Substitutions in an antibody Fv designed against a MazG domain protein

The starting design is an antibody Fv whose heavy and light chains sit across a loop and the neighbouring helices of its target. That target is a Micromonosporaceae protein containing the putative catalytic core domain of the NTP pyrophosphohydrolase MazG, and the sequence shown may be just one domain. Every structure and binding outcome here comes from computation, with nothing measured.

Target sequence: MTAHETLATAARRIAGQLDTRGNPNLKGLPETLCRALKVQEEAGELAQAVIGVLGQNPRKGVTHTWEDVIAEAIDVAMSALVFAETVLADDPTGLDDRLDYHLDRLRRRAAASGAPEIGLHTEGTNDRQWAA

Starting design: VH: QVQLTESGPGLVAPSQSLSITCTVSGFSLTDYGVHWVRQPPGKGLEWLVVILHKGSTQYNSALKSRLSISKDNSKSQVFLKMNSLQTDDTAMYYCARNGSMDYWGQGTTLTVSS VL: DIELTQSPATLSVTPGDSVSLSCRASQSVEEFLHWYQQKSHESPRLLIKYVRILESGIPSRFSGSGSGTDFTLSINSVETEDFGMYFCQQAYGVPLTFGGGTKLEIK

This is the structural model for those sequences.
């Protein structure tokens, strides 16, 4: 059993819990979009934890630990996977296979360039399947 | 340890209906969908339908008017029904786990004959 | 519907030969293409997903390449257990479709 297999199952179960326990007035596309917005909300909490562990505000001092920072980073990742699962729930490919596909693509791009490829500023001469 | 097993009637007369069952183990139907695929004797593979983990379905439009899929998550069973059988529906019928169809059952033979 | 055309229909080879099997799609399927092996009287077996990712337990003599409309399954040094049918399958659009197959047989 691999870590990403467990993550896909966890994301699926969290999405299912949200489907049953969420606000019934936000079903469908509004709920899906809110799951994307949740990623940004978690990224904000990560930023708050980093500021807090450094004690950047002298009045407040150190308010967070590195354990808090790690937990918020993991929450960002999980919220993104929950959103991906929500979009893929009606897609025959499914999240597990898409994780395998995208991780293989990332590995191949890193090996080809000697550095991680960032999807920013790719040229029109890139592989038109991704760079367009 | 993932297994899928098809069971069905074997022989059916023309114009009758088919009901076949896929029983799964080693995974939950709340986590993975299931496809049905058939293969006429000596021929290629034809995708029929999928039921996804949340219960949504997608049908091969060429057969949609005759097909129905459902499941019982608690029994780990998926049910395929096909109406108005003709002799060219004679085939091996497989169920396979959703995604890249990484696990397949052994298949069940349907013969449509008078 | 997206049609997949496999060629050749039959490949006759001697064990030890290296071979390539072709799959052409009627429109781009990007990299949403899988390869299956089916031996006589058996269910299909997934070999390769997403053009080039080998399933667990598949020998490294199998490889895949391509994107868009043209795809290739390669077998380096065919072994006697490799004879059988090979099908490509696209997962880009519904209905999911399979190629007509290539039979790999002993010469």
């Amino acid at each position: 059993m691999t870590a990403h297999e467990t993550l896909a199952t966890a994301a699926r179960r969290i999405a299912g819990q949200l489907d049953t326990r969420g606000n019934p007035n936000l079903k469908g596309l509004p709920e899906t979009l809110c799951r994307a917005l949740k990623v940004q909300e978690e990224a904000g909490e990560l930023a708050q934890a980093v500021i807090g562990v450094l004690g950047q505000n002298p009045r407040k001092g150190v308010t967070h630990t590195w354990e808090d920072v790690i937990a918020e980073a993991i929450d960002v990742a999980m919220s993104a996977l929950v959103f991906a699962e929500t979009v893929l729930a009606d897609d025959p490919t499914g999240l597990d296979d898409r994780l395998d596909y995208h991780l293989d693509r990332l590995r191949r791009r890193a090996a080809a360039s000697g550095a991680p490829e960032i999807g920013l500023h790719t040229e029109g001469t890139n592989d038109r399947q991704w760079a367009a | 340890q993932v297994q899928l097993t098809e069971s069905g009637p074997g022989l059916v007369a023309p114009s009758q209906s088919l009901s076949i069952t896929c029983t799964v183990s080693g995974f939950s139907l709340t986590d993975y969908g299931v496809h049905w695929v058939r293969q006429p004797p000596g021929k290629g593979l034809e995708w029929l339908v999928v039921i996804l983990h949340k219960g949504s379905t997608q049908y091969n439009s060429a057969l949609k008017s005759r097909l129905s899929i459902s499941k019982d998550n608690s029994k780990s069973q998926v049910f395929l029904k096909m109406n108005s059988l003709q002799t060219d529906d004679t085939a091996m019928y497989y169920c396979a786990r959703n995604g890249s169809m990484d696990y397949w059952g052994q298949g069940t033979t349907l013969t449509v004959s008078s | 519907d997206i049609e997949l055309t496999q060629s050749p229909a039959t490949l006759s080879v001697t064990p030890g030969d290296s071979v390539s099997l072709s799959c052409r799609a009627s429109q781009s399927v990007e990299e949403f293409l899988h390869w299956y092996q089916q031996k006589s009287h058996e269910s299909p077996r997934l070999l390769i997903k997403y053009v080039r990712i080998l399933e667990s337990g598949i020998p490294s003599r199998f490889s895949g390449s391509g994107s868009g409309t043209d795809f290739t399954l390669s077998i380096n040094s065919v072994e006697t257990e490799d004879f059988g049918m090979y099908f490509c399958q696209q997962a880009y659009g519904v209905p999911l479709t399979f190629g007509g197959g290539t039979k790999l047989e002993i010469k």

Residues are numbered sequentially along each chain, without an antibody numbering scheme. The heavy chain's CDR-H2 and CDR-H3 meet the target loop running from Ala89 to Thr93. The heavy chain also reaches the target's helical residues Arg12, Asp19, Glu85, Asp96 and Asp97. The light chain lies along the helical stretch from Asp97 to Arg108. Each variant is built from and compared with the reference, the best design so far, which is initially the starting design.

1. If you change light-chain Glu31 to Leu, what would you expect for binding? Prediction: a large decline. In the reference, this CDR-L1 glutamate rests against the target's Tyr101, hydrogen bonds to it and forms a salt bridge with the target's Arg108. Leucine can make neither polar interaction, and the variant cannot be placed on the target with confidence. The position probably needs a polar group, though there is no reliable structure to confirm this. Glu31 stays.

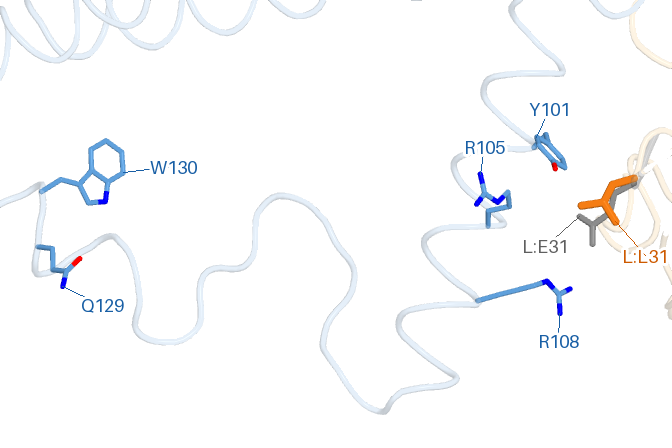
Light-chain Glu31 to Leu near the target's Tyr101 and Arg108, with the old side chain in gray, the new one in orange and target residues in blue. Throughout, dashed lines are the polar contacts of just the one model drawn; the description keeps to bonds found in a majority of the models.

2. How would heavy-chain Gln58 to Trp, together with light-chain Ile53 to Phe, change engagement with the target? Prediction: it weakens greatly. Gln58, in CDR-H2, hydrogen bonds to the backbone of the target's Asp90 and lies against Pro92. Ile53, in CDR-L2, touches the target's Asp104. With both replaced by larger aromatic residues, the modelled binding arrangement becomes unreliable. Excess bulk is a plausible cause, but either substitution could be responsible, and neither is kept.

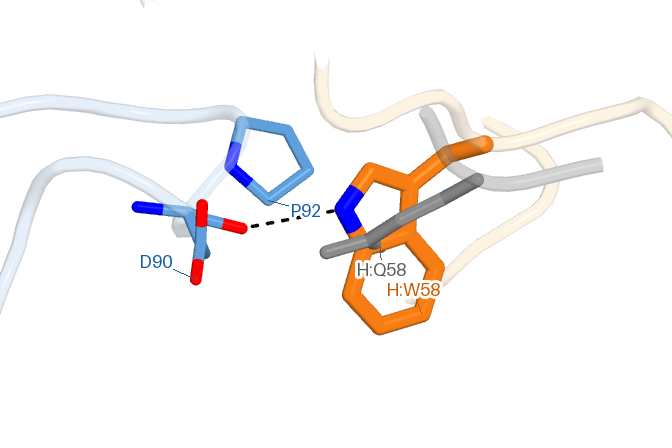
Heavy-chain Gln58 to Trp, with the target's Asp90 and Pro92.

3. Does heavy-chain Asp102 to Gly make binding more or less favourable? Prediction: more favourable. Neither residue at this CDR-H3 position keeps up contact with the target, and light-chain Phe32 actually loses its contact with the target's Thr93, so the contacts do not explain the gain. Glycine may let the loop settle differently, or removing a negative charge may help against an acidic surface. The variant becomes the reference.

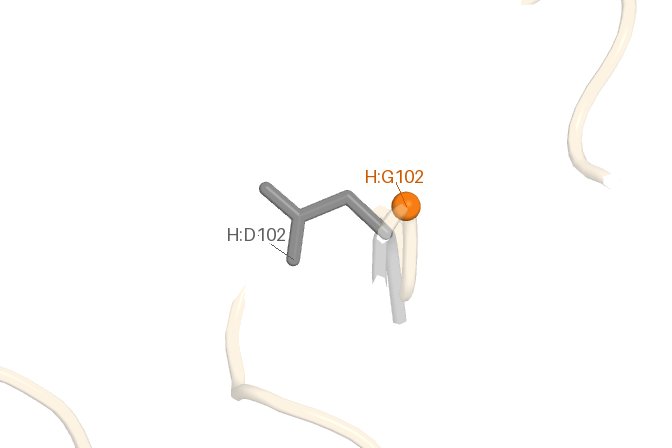
Heavy-chain Asp102 to Gly, with no target residue near enough to draw.

4. Suppose you change heavy-chain Gly99 to Asn and light-chain Phe32 to Asp: what happens to binding? Prediction: it declines. In the current reference, Gly99 of CDR-H3 only grazes the target's Pro92, Thr93 and Asp97. Asparagine sits against Pro92 and Thr93 and hydrogen bonds to the Pro92 backbone. In CDR-L1, however, Phe32 lies against the target's Arg98 and Tyr101, whereas aspartate merely brushes Thr93. Heavy-chain Asp31 also loses a salt bridge with the target's Arg13, and heavy-chain Tyr32 no longer rests on the target's Asp96. These losses may outweigh the new contacts, but the two substitutions cannot be judged separately. Both are dropped.

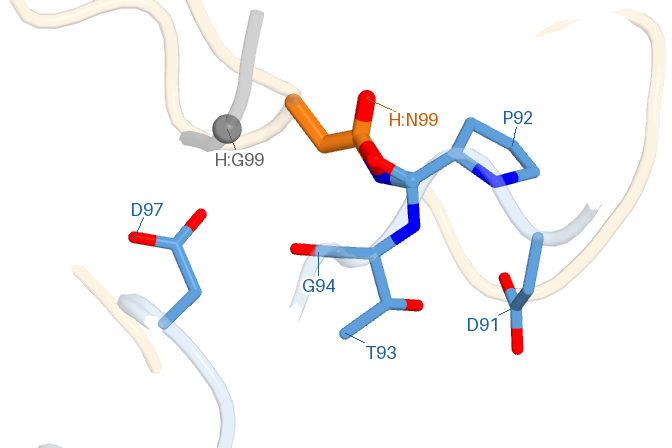
Heavy-chain Gly99 to Asn, with the target's Asp91, Pro92, Thr93 and Asp97.

5. What would heavy-chain Leu52 to Phe and heavy-chain Met101 to Leu do to engagement with the target? Prediction: they strengthen it. Leu52, in CDR-H2, touches only the target's Asp90, while phenylalanine spreads across Asp90, Asp91 and Pro92. Position 101, in CDR-H3, has no lasting target contact with either side chain. Around the target's Pro92, light-chain Leu96 gains a contact, heavy-chain Gln58 loses one, and heavy-chain Asn98 gives up its hydrogen bond to the backbone. A flat aromatic ring plausibly suits this proline-containing loop, although Leu101 could also contribute from within the antibody. Both substitutions enter the reference.

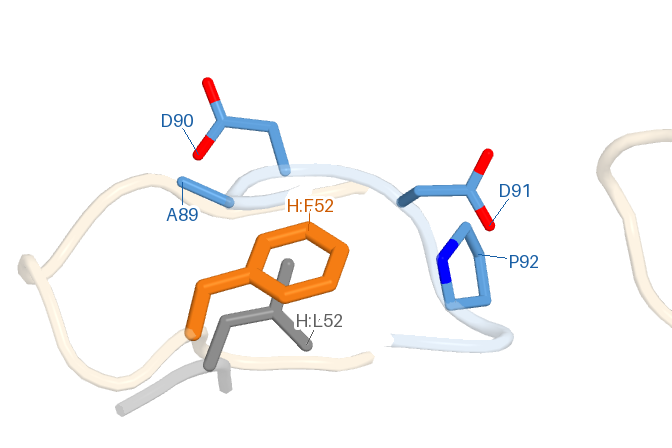
Heavy-chain Leu52 to Phe, with the target's Ala89, Asp90, Asp91 and Pro92.

6. How is the favourability of binding affected by light-chain Tyr50 to Leu? Prediction: it goes up. This CDR-L2 tyrosine lies against the target's Asp97 and Tyr101. Leucine keeps those contacts and adds Thr93. Further away, heavy-chain Tyr32 now touches and hydrogen bonds to the target's Arg12, and heavy-chain Asn98 hydrogen bonds to the backbone of the target's Asp91. The smaller side chain may let the whole Fv seat itself better. The gain comes even though light-chain Glu31 loses its salt bridge with the target's Arg108, so that bridge appears dispensable. Leu50 is carried forward.

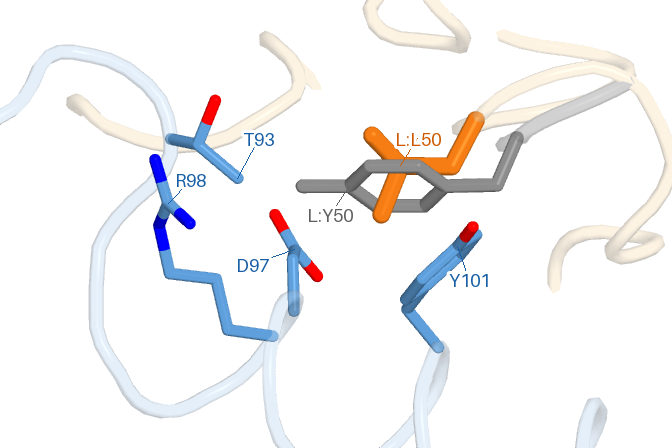
Light-chain Tyr50 to Leu, with the target's Thr93, Asp97, Arg98 and Tyr101.

7. If you try light-chain Glu30 to Lys, what outcome would you anticipate? Prediction: essentially no change in binding. The substitution reverses a charge in CDR-L1, but neither side chain holds a contact with the target. Charge here seems to matter little, even right beside light-chain Glu31. The reference keeps Glu30.

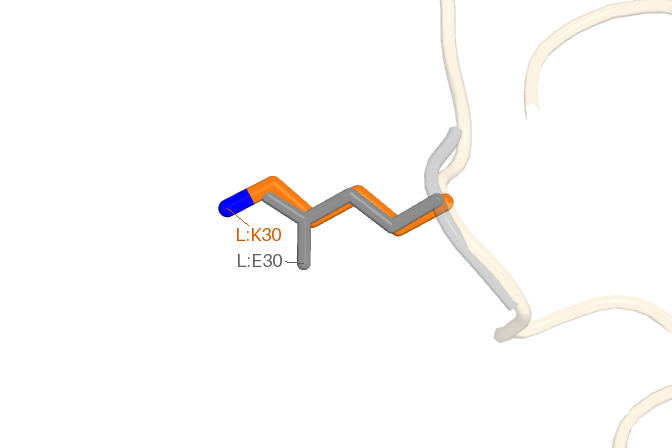
Light-chain Glu30 to Lys, with no target residue within drawing range.

8. How would light-chain Lys49 to Tyr, combined with light-chain Leu96 to Lys, alter the hold on the target? Prediction: it becomes much weaker. Lys49 is a framework residue that forms salt bridges with the target's Asp97 and Asp100. Tyrosine still touches Asp100 and hydrogen bonds to it, but has no positive charge to pair with either aspartate. In CDR-L3, Lys96 touches the target's Pro92 as leucine does, while bringing a charge to a nonpolar contact. Light-chain Ile53 also loses contact with the target's Tyr101. The lost salt bridges, the poorly matched charge or both could explain the drop. Neither substitution is kept.

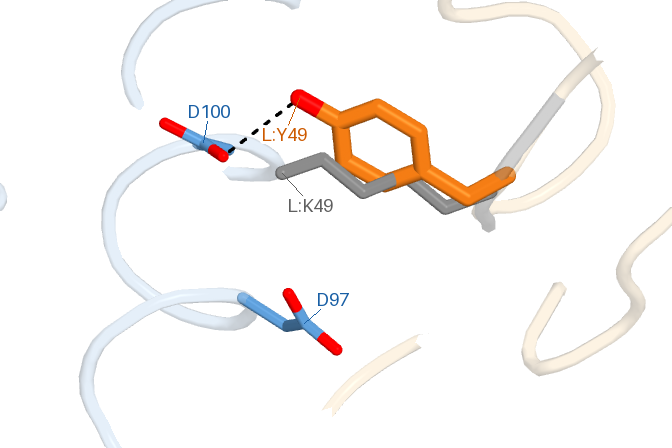
Light-chain Lys49 to Tyr, with the target's Asp97 and Asp100.

9. Does light-chain Glu55 to Asp shift how favourable binding is? Prediction: it is about the same. This CDR-L2 side chain becomes shorter and keeps its negative charge. It has no persistent contact with the target before or after, which fits the lack of effect. The reference is unchanged.

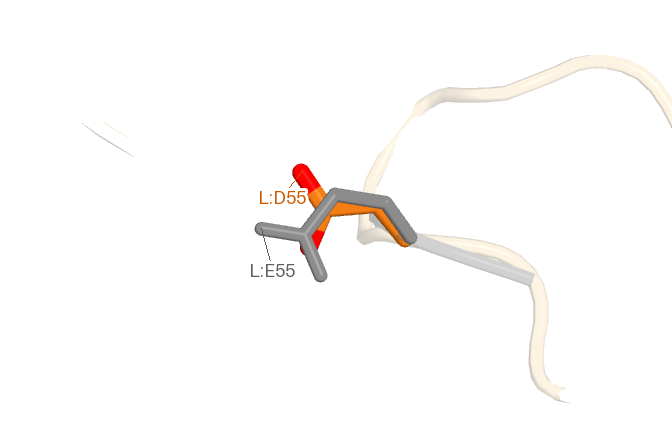
Light-chain Glu55 to Asp, with no target residue close enough to show.

10. What would you expect for binding from light-chain Tyr92 to Leu? Prediction: essentially no change. Neither side chain at this CDR-L3 position consistently reaches the target. Light-chain Leu50 loses its contact with the target's Thr93 at no evident cost, which suggests that this contact is not the main benefit of Leu50. Tyr92 stays.

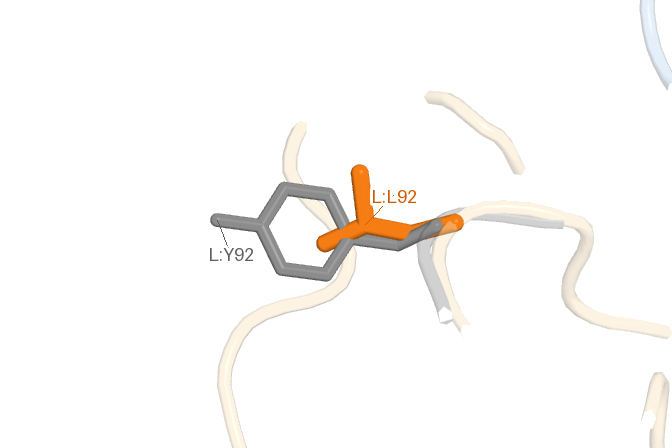
Light-chain Tyr92 to Leu, with no target residue near enough to draw.

11. How would light-chain Glu31 to Asp change engagement with the target? Prediction: it leaves engagement about the same. Aspartate, like glutamate, rests against the target's Tyr101 and hydrogen bonds to it. The reference already lacks the salt bridge to the target's Arg108, so the shorter side chain has none to lose. Set beside the large decline with leucine, this suggests that a carboxylate able to bond with Tyr101 matters more than side-chain length. Glu31 is retained.

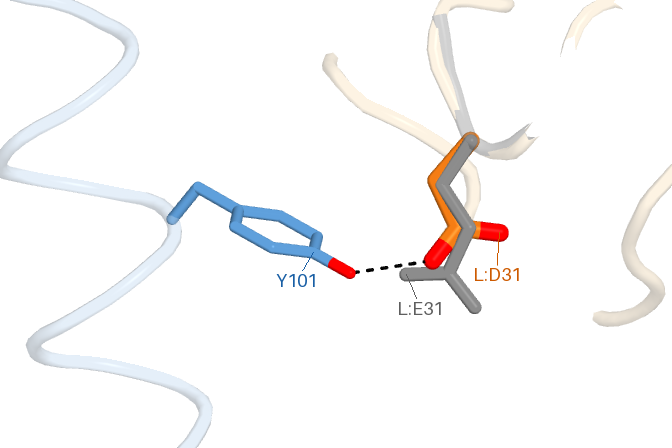
Light-chain Glu31 to Asp, with the target's Tyr101.

12. Is binding more or less favourable with heavy-chain Gln58 to Leu? Prediction: it is essentially unaffected. Glutamine's hydrogen bond to the backbone of the target's Asp90 disappears, and leucine only skims Asp90 and Pro92. Heavy-chain Asn98 also loses its hydrogen bond to the backbone of the target's Asp91. These bonds may add little, perhaps because water can replace them. Losing the Gln58 bond is therefore unlikely to explain variant 2 by itself. The reference keeps Gln58.

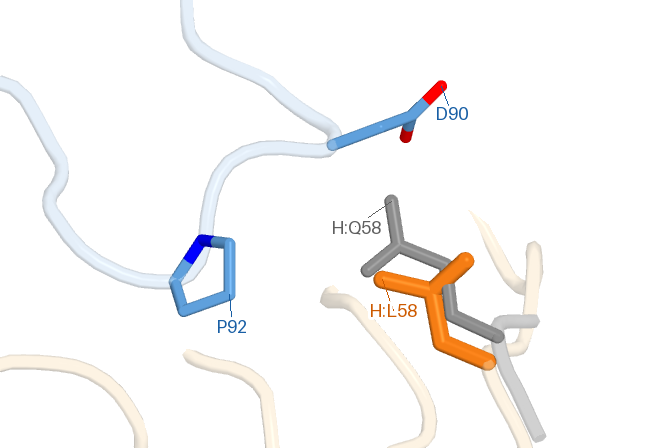
Heavy-chain Gln58 to Leu, with the target's Asp90 and Pro92.

13. If you change heavy-chain Ser56 to Gly, how should binding respond? Prediction: it hardly changes. This CDR-H2 serine hydrogen bonds to the target's Asp90, whereas glycine has no hydroxyl and makes only faint contact. Light-chain Leu50 also loses touch with the target's Thr93. The serine's bond seems to be worth little, a reminder that a visible hydrogen bond need not add much stability. Ser56 stays.

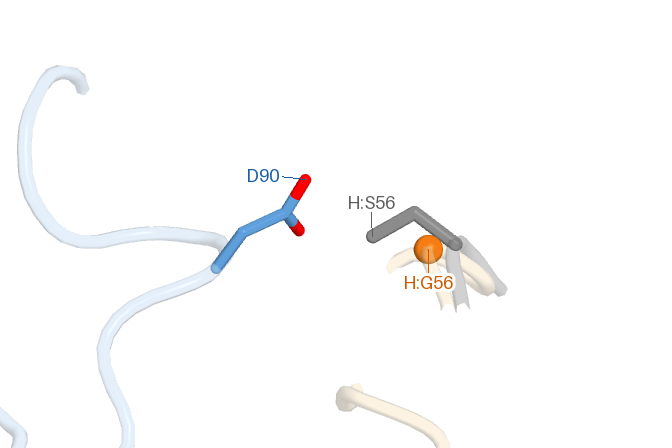
Heavy-chain Ser56 to Gly, with the target's Asp90.

14. What do light-chain Glu55 to Asp and light-chain Tyr92 to Leu do to engagement when combined? Prediction: they leave it essentially unchanged. Neither position has a sustained target contact before or after substitution, and the pair behaves as each does alone. The reference stands.

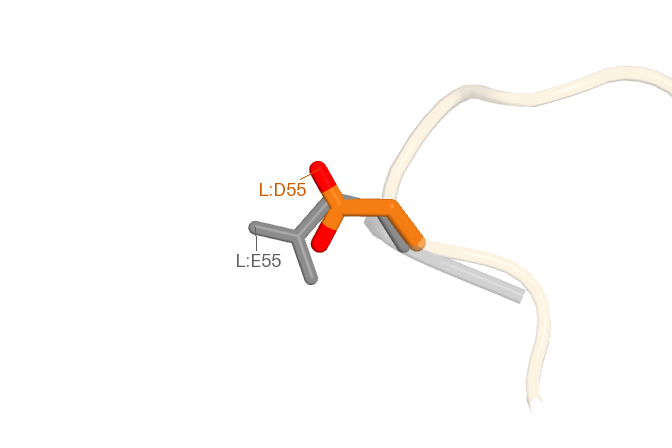
Light-chain Glu55 to Asp in the combined variant, with no target residue within drawing range.

The best design overall is variant 6, which carries heavy-chain Leu52 to Phe, Met101 to Leu and Asp102 to Gly, along with light-chain Tyr50 to Leu. It is predicted to bind far better than the starting design, and its interface is modelled with confidence.

Final design: VH: QVQLTESGPGLVAPSQSLSITCTVSGFSLTDYGVHWVRQPPGKGLEWLVVIFHKGSTQYNSALKSRLSISKDNSKSQVFLKMNSLQTDDTAMYYCARNGSLGYWGQGTTLTVSS VL: DIELTQSPATLSVTPGDSVSLSCRASQSVEEFLHWYQQKSHESPRLLIKLVRILESGIPSRFSGSGSGTDFTLSINSVETEDFGMYFCQQAYGVPLTFGGGTKLEIK

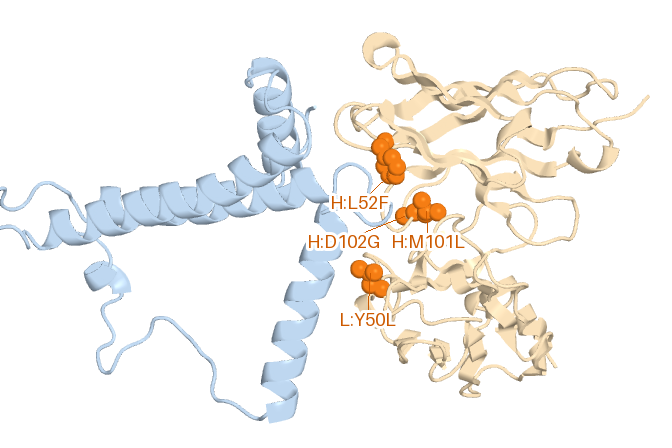
The whole final complex, with the target in pale blue, the binder in pale orange and the side chains that differ from the start as orange spheres.

On the target's Ala89 to Thr93 loop, the predictions favor close, largely nonpolar cover. Heavy-chain Phe52 and light-chain Leu96 meet Pro92, and heavy-chain Gly99 hydrogen bonds to it backbone to backbone. Phe52 is favored together with heavy-chain Leu101, and glycine is favored over aspartate at heavy-chain position 102, although positions 101 and 102 make no lasting target contact.

Along the target's Asp97 to Arg108 stretch, the favored design offers light-chain Lys49 to Asp97 and Asp100, and heavy-chain Ser100 hydrogen bonds to Asp97. Around the target's Tyr101, the predictions favor an acidic side chain at light-chain position 31 and leucine over tyrosine at light-chain position 50, with light-chain Ile53 alongside and light-chain Phe32 against the target's Arg98. Heavy-chain Asp31, Tyr32, His53 and Lys54 supply polar partners for the target's Arg12, Arg13, Asp19, Glu85 and Asp96, though no variant tests them. Light-chain positions 30, 55 and 92 and heavy-chain positions 56 and 58 tolerate the individual substitutions tried.

The predictions argue against leucine at light-chain position 31. They also disfavor three pairs whose members are not tested separately: heavy-chain Trp58 with light-chain Phe53, heavy-chain Asn99 with light-chain Asp32, and light-chain Tyr49 with light-chain Lys96.